Fitting a minibinder to a DUF2958 protein

How can a binder cover greasy side chains while also satisfying the polar groups between them? That is the problem at this site on a DUF2958 domain-containing protein from Arcobacteraceae. Leucines, tryptophans and a phenylalanine lie among asparagines, charged side chains and stretches of loop backbone.

Target sequence: MSLIPKDIVNKIPNLYETENEEEKICYVKLFLPNSNWTWYIIEIDKQDNNTCFGFVDGLDQELGYFTLRELENLKGLFGLKVELDTSFKPTKLSKIRGELENDI

Starting binder, 94 residues: PPIYYLVRHNGKLVLLYKMTKKEYLRLAKEYRDSLSSEEDLEELEENLENTRYLDEDGNIVDLDDVEDDDTIVFVLLEPDDDIEEIAEEFRKLQ

This is the structural model for those sequences.
Amino acid sequence: MSLIPKDIVNKIPNLYETENEEEKICYVKLFLPNSNWTWYIIEIDKQDNNTCFGFVDGLDQELGYFTLRELENLKGLFGLKVELDTSFKPTKLSKIRGELENDI
Amino acid sequence: PPIYYLVRHNGKLVLLYKMTKKEYLRLAKEYRDSLSSEEDLEELEENLENTRYLDEDGNIVDLDDVEDDDTIVFVLLEPDDDIEEIAEEFRKLQ
């Protein structure tokens, strides 16, 4: 089953479309239950609908590339799976980074 | 709270959890107690059977040989996973 509905994928910019934008937008939040691992999607490759560029909050907080297939195959504690946060709305990356800095 | 590591193995991400044996067993009991369907319980038992354990140094251990207050690292394996290779990747993170 696809991790992200097609109508949501259509709203995400293609890879490199935001390369020159100072303010990046995270369109999707994926998370692993019972953990602090969270993936925010900024761009997705429209040719494969799989390769994502985004913000990863795990051991460190870094921008990087990941694939939806990797996340779909990830099994967490007791077999729990990565989930889509259905309440998440498109949010500025700077706001997400600011909120993480204030949680300390 | 548990510490989590991600490693790459066989072209996929594998998650490793680090916590005390006592905390692991407590979380397993809480999760089991939250399940009501026979299908969910059978899935949990299968996942527990496919779980492997490392010590803090990345050596493969038998859970029965670990003391309750000792820290373990555990990983749920899929059929083609190689625990020795995963343990090696974990050791590189240390």

Each round makes one or more substitutions in the binder and ranks the variant against the best design so far. All structures and binding outcomes here are computer predictions, not measurements.

1. What is the binding verdict on Asn47Leu with Phe74Tyr? Result: Indifferent, with no real change predicted. Asn47, in the binder's second helix, rests against target Phe78 and hydrogen-bonds to its backbone, while binder Phe74 has no steady contact. A leucine side chain cannot make that bond, but neither new residue is placed reliably enough to explain the tie. Neither is kept.

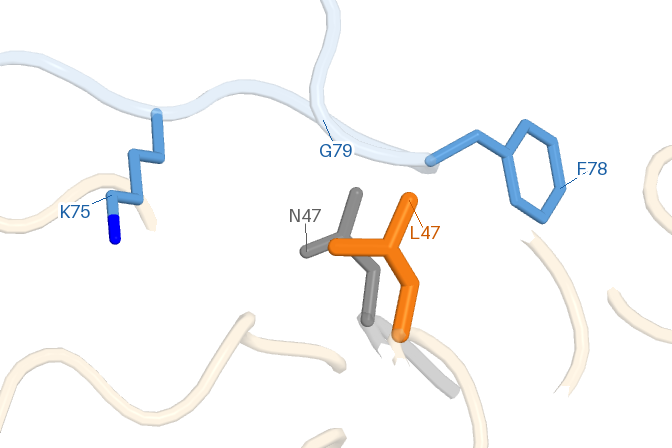
Asn47Leu near target Lys75, Phe78 and Gly79, with the old side chain gray, the new one orange and target residues blue. In every panel, a dashed line is a polar contact in that particular model; the discussion ignores those that don't recur across predictions.

2. Is Leu13Lys with Leu76Lys a gain or a loss? Result: Seemingly a loss in predicted binding. Binder Leu13 lies against target Glu70, and binder Leu76 against target Lys75. Lysine at position 76 could repel that positive neighbor, although the positions of both new side chains are uncertain. The pair is dropped.

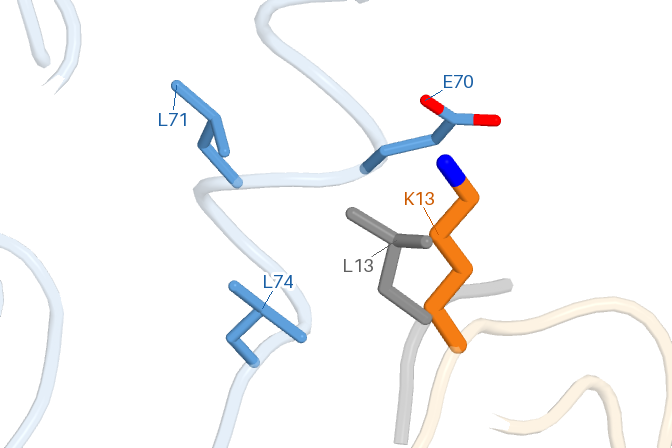
Leu13Lys near target Glu70, Leu71 and Leu74.

3. Does Tyr4Met with Leu54Phe improve or worsen binding? Result: Neither; the prediction looks neutral. Tyr4, on the binder's first strand, touches target Ser35 and Trp37 and hydrogen-bonds to the backbone of target Asn34. Methionine retains only the Trp37 contact, suggesting that the others bring little net benefit. Binder position 54 has no consistent partner before or after. The starting design stays.

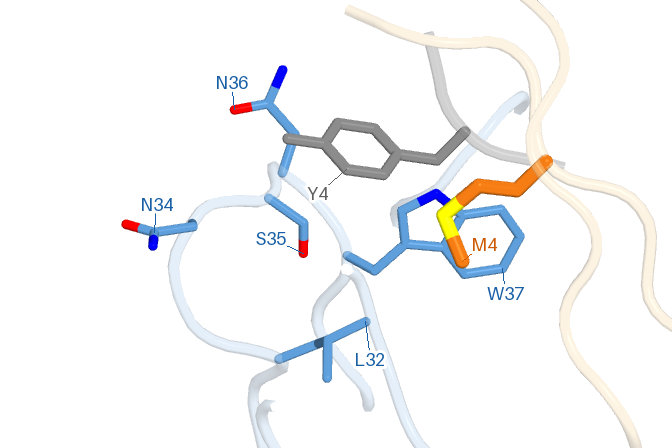
Tyr4Met near target Asn34, Ser35 and Trp37.

4. What is the verdict on Leu13Lys alone? Result: No real change in modelled binding. Lysine could pair with target Glu70, which the leucine touches, but its placement is unresolved, and it is not kept. The tie suggests that the loss in round 2 comes from Leu76Lys, alone or in combination.

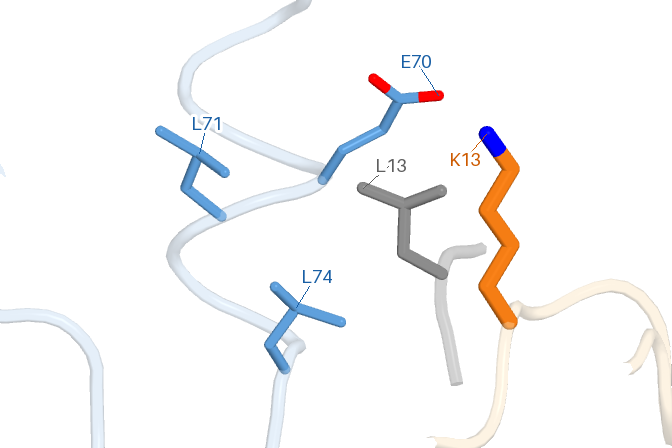
Leu13Lys beside target Glu70, Leu71 and Leu74.

5. Would you call Leu13Glu with Ala28Met a gain or a loss? Result: Seemingly neither; a predicted wash. Binder Glu13 still touches target Glu70, now bringing like charges together, and binder Met28 meets target Phe78 as alanine does. Both effects may be small, or they may cancel. Neither substitution goes forward.

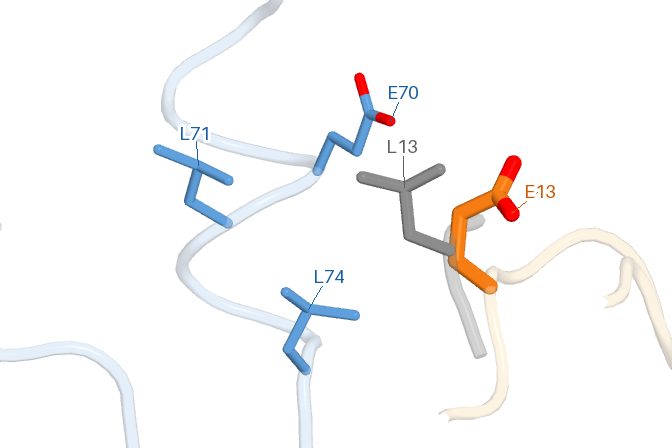
Leu13Glu near target Glu70, Leu71 and Leu74.

6. Does Tyr31Met improve or worsen binding? Result: Neither, by the computed ranking. Tyr31, in the binder's first helix, leans on target Phe78 and Leu80. Methionine might also suit these nonpolar neighbors, but where it settles is unclear. Tyrosine stays.

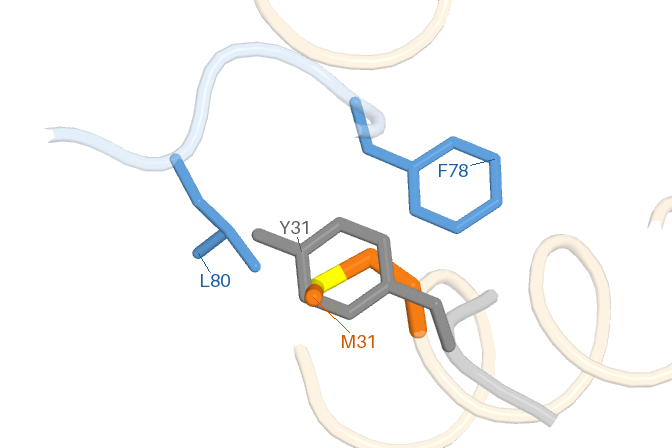
Tyr31Met near target Phe78 and Leu80.

7. What is the binding verdict on Tyr31Ile with Glu78Tyr? Result: Indifferent, with no real change expected. The pair replaces the ring against target Phe78 and Leu80, along with a binder loop glutamate that only grazes target Asn73 and Lys75. Neither replacement can be located with confidence, so contacts do not explain the tie. Both are set aside.

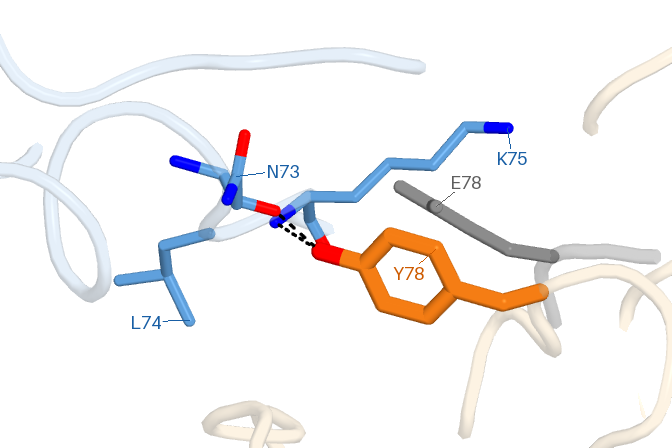
Glu78Tyr near target Asn73, Leu74 and Lys75.

8. Is Tyr4Phe a gain or a loss? Result: Apparently a wash for predicted binding. Removing the hydroxyl removes the hydrogen bond to the backbone of target Asn34, while the ring stays against target Ser35 and Trp37. Elsewhere, binder Glu78 settles against target Lys75. The hydroxyl seems dispensable, but the starting design remains the best so far.

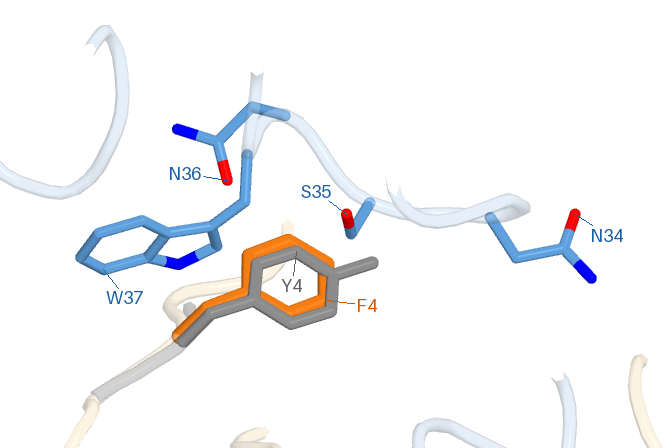
Tyr4Phe near target Asn34, Ser35 and Trp37.

9. Can you tell whether Leu76Tyr improves or worsens binding? Result: Neither; it is predicted to be neutral. On the binder's fourth strand, tyrosine preserves leucine's contact with target Lys75 and adds a hydrogen bond to it. That bond may merely replace one with water. Leucine stays.

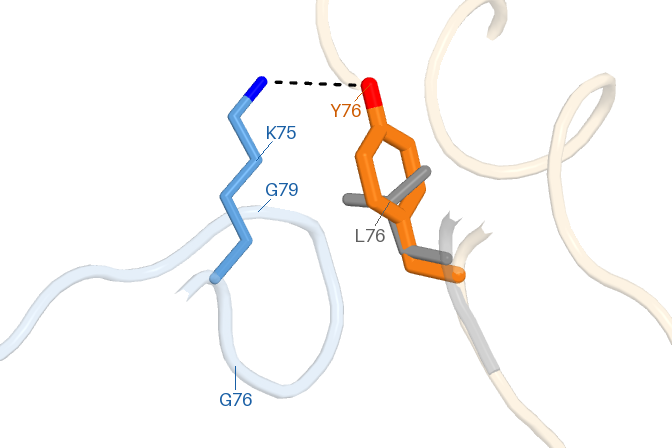
Leu76Tyr near target Lys75, Gly76 and Gly79.

10. What is the binding verdict on Tyr4Ala? Result: Favorable, with far stronger predicted binding. Tyrosine's contacts give way to hydrogen bonds from the binder's own backbone at Ala4 to target Asn36 and Trp37. Binder Pro1 and Pro2 reach target Ser35 and Asn34, respectively, and binder Glu78 forms a salt bridge with target Lys75. A small side chain probably allows the strand a close approach that tyrosine, phenylalanine and methionine obstruct. Tyr4Ala is carried forward.

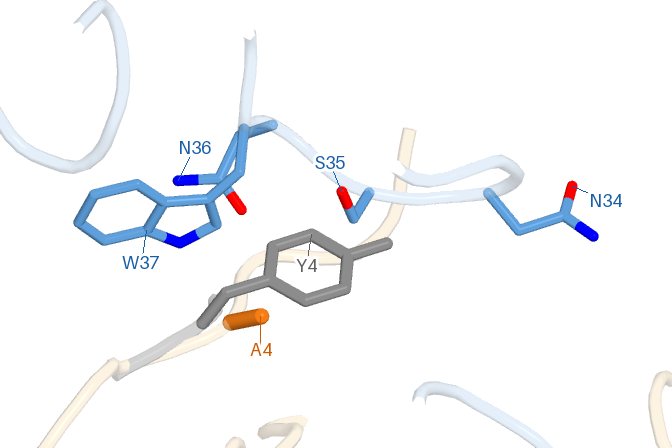
Tyr4Ala near target Asn34, Ser35, Asn36 and Trp37.

11. Is Phe74Ala a gain or a loss? Result: Seemingly a gain in computed binding. In the best design so far, this fourth-strand phenylalanine presses on target Leu77, which alanine only brushes. Binder Tyr24 now meets that leucine, though the salt bridge to target Lys75 is lost. Removing the ring may let the target loop sit better against the binder's first helix. Phe74Ala is kept.

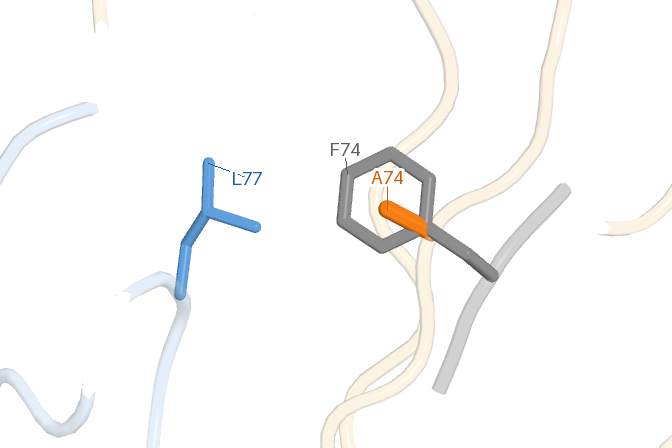
Phe74Ala near target Leu77.

12. Does Arg8Tyr with Leu15Ala improve or worsen binding? Result: It improves predicted binding. At binder position 8, a salt bridge to target Glu70 becomes a hydrogen bond. On the second strand, leucine's packing against target Leu32 and Leu74 fades to a light touch from alanine. Binder Leu6 gains target Trp39, while binder Tyr17 reaches target Leu32 and hydrogen-bonds to the backbone of target Pro33. Reduced bulk may let these neighbors move in, but neither substitution can be credited alone. Both are kept.

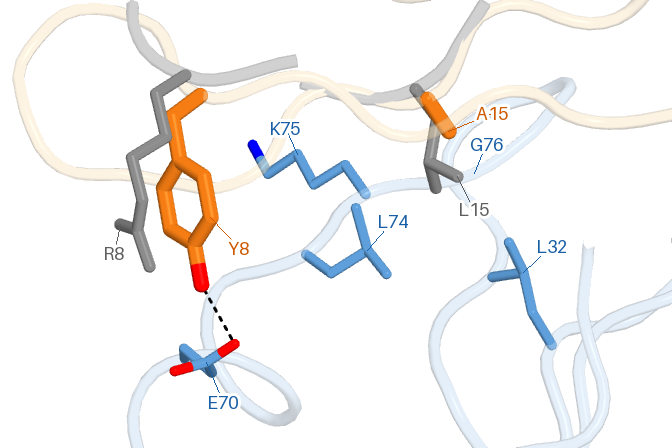
Leu15Ala and Arg8Tyr near target Leu32, Glu70 and Leu74.

13. What is the verdict on Leu27Trp? Result: Indifferent; modelled binding hardly changes. This first-helix leucine touches target Phe78, and tryptophan adds target Asn34 and Leu77. Other contacts shift, and binder Tyr17 loses its links to target Leu32 and Pro33. Gains and losses plausibly balance, and leucine stays.

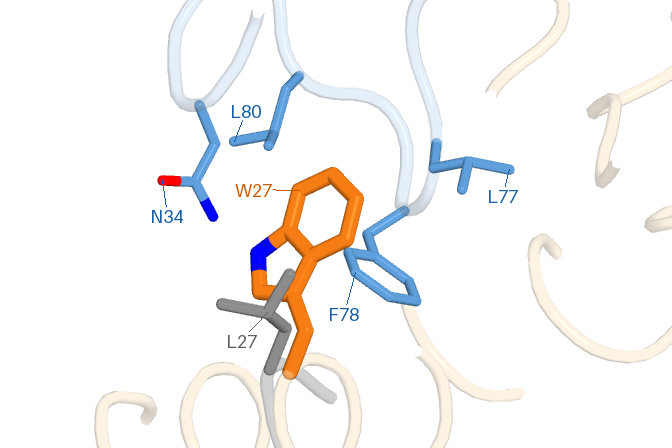
Leu27Trp near target Asn34, Leu77 and Phe78.

14. Would you call Ala4Trp a gain or a loss? Result: Seemingly a large loss in predicted binding. Tryptophan spreads across target Leu32, Asn34, Ser35, Trp37 and Gly76. The binder backbone keeps its hydrogen bond to target Trp37 but loses the one to Asn36, and binder Pro2 and Tyr17 also lose contacts. Bulk here probably props the surfaces apart, despite the added side-chain contact. Alanine stays.

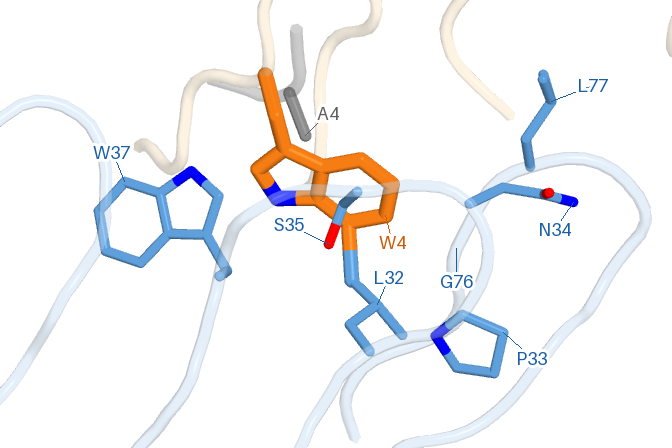
Ala4Trp near target Leu32, Asn34, Ser35, Trp37 and Gly76.

15. Does Leu13Lys with Tyr17Thr improve or worsen binding? Result: Neither; the prediction is about level. Binder Lys13 turns simple packing on target Glu70 into a salt bridge. Binder Thr17 touches only target Leu77, giving up tyrosine's wider packing and its bonds to the target backbone, and binder Leu6 loses target Trp39. The salt bridge and a new backbone hydrogen bond between binder Pro2 and target Asn36 may compensate. The pair is not kept.

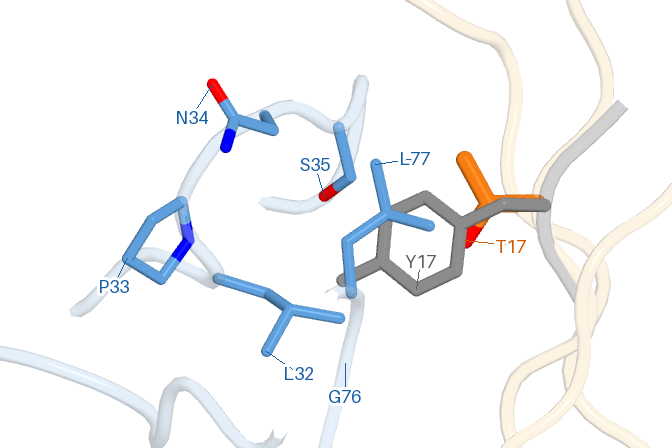
Tyr17Thr near target Leu32, Pro33 and Leu77.

16. What is the binding verdict on Asp33Glu? Result: No real change is predicted. Neither acid makes a lasting target contact from this spot in the binder's first helix, so the extra length probably matters little. Aspartate stays.

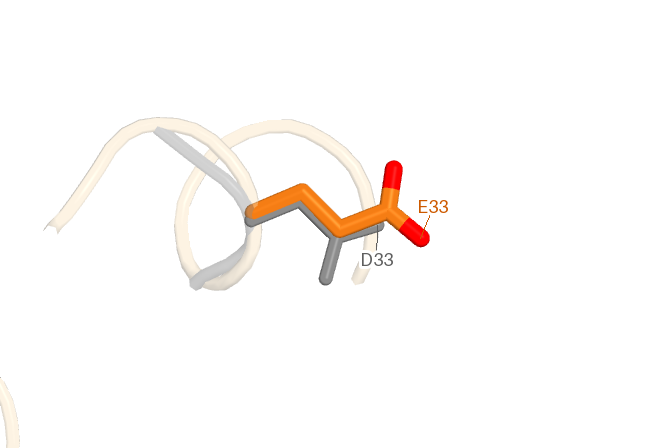
Asp33Glu, with no target residue close enough to be drawn.

The best design overall comes from round 12 and carries Tyr4Ala, Arg8Tyr, Leu15Ala and Phe74Ala. Its predicted binding ranks far above that of the start, and its interface is modelled with confidence.

Final sequence: PPIAYLVYHNGKLVALYKMTKKEYLRLAKEYRDSLSSEEDLEELEENLENTRYLDEDGNIVDLDDVEDDDTIVAVLLEPDDDIEEIAEEFRKLQ

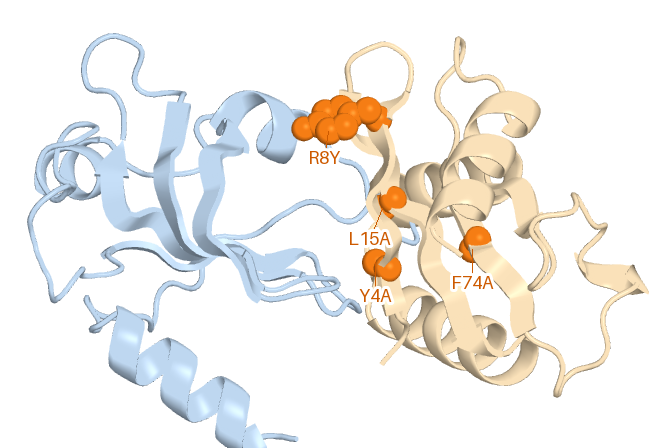
The final complex, with the target pale blue, the binder pale orange and side chains that differ from the start as orange spheres.

What does this target want from a binder? The predictions chiefly favor a small side chain at binder position 4, where the backbone hydrogen-bonds to target Asn36 and Trp37. They also favor alanine over phenylalanine at position 74 and, as a pair, tyrosine at 8 with alanine at 15.

Nonpolar and aromatic side chains carry much of the remaining modelled interface. Binder Leu6 meets target Trp37, Trp39 and Leu74, and binder Tyr17, Met19 and Tyr24 cover target Leu77. Binder Tyr24, Leu27, Ala28, Tyr31, Leu44 and Leu48 surround target Phe78, whose backbone bonds to binder Asn47. Polar partners serve the charges, with binder Tyr8 at target Glu70 and binder Glu78 at target Lys75. Several of these positions are untested, and position 13 appears tolerant.

The predictions argue against bulk at binder position 4 and, less certainly, lysine at 76. At this site they seem to favor room for a close fit over extra side-chain contact.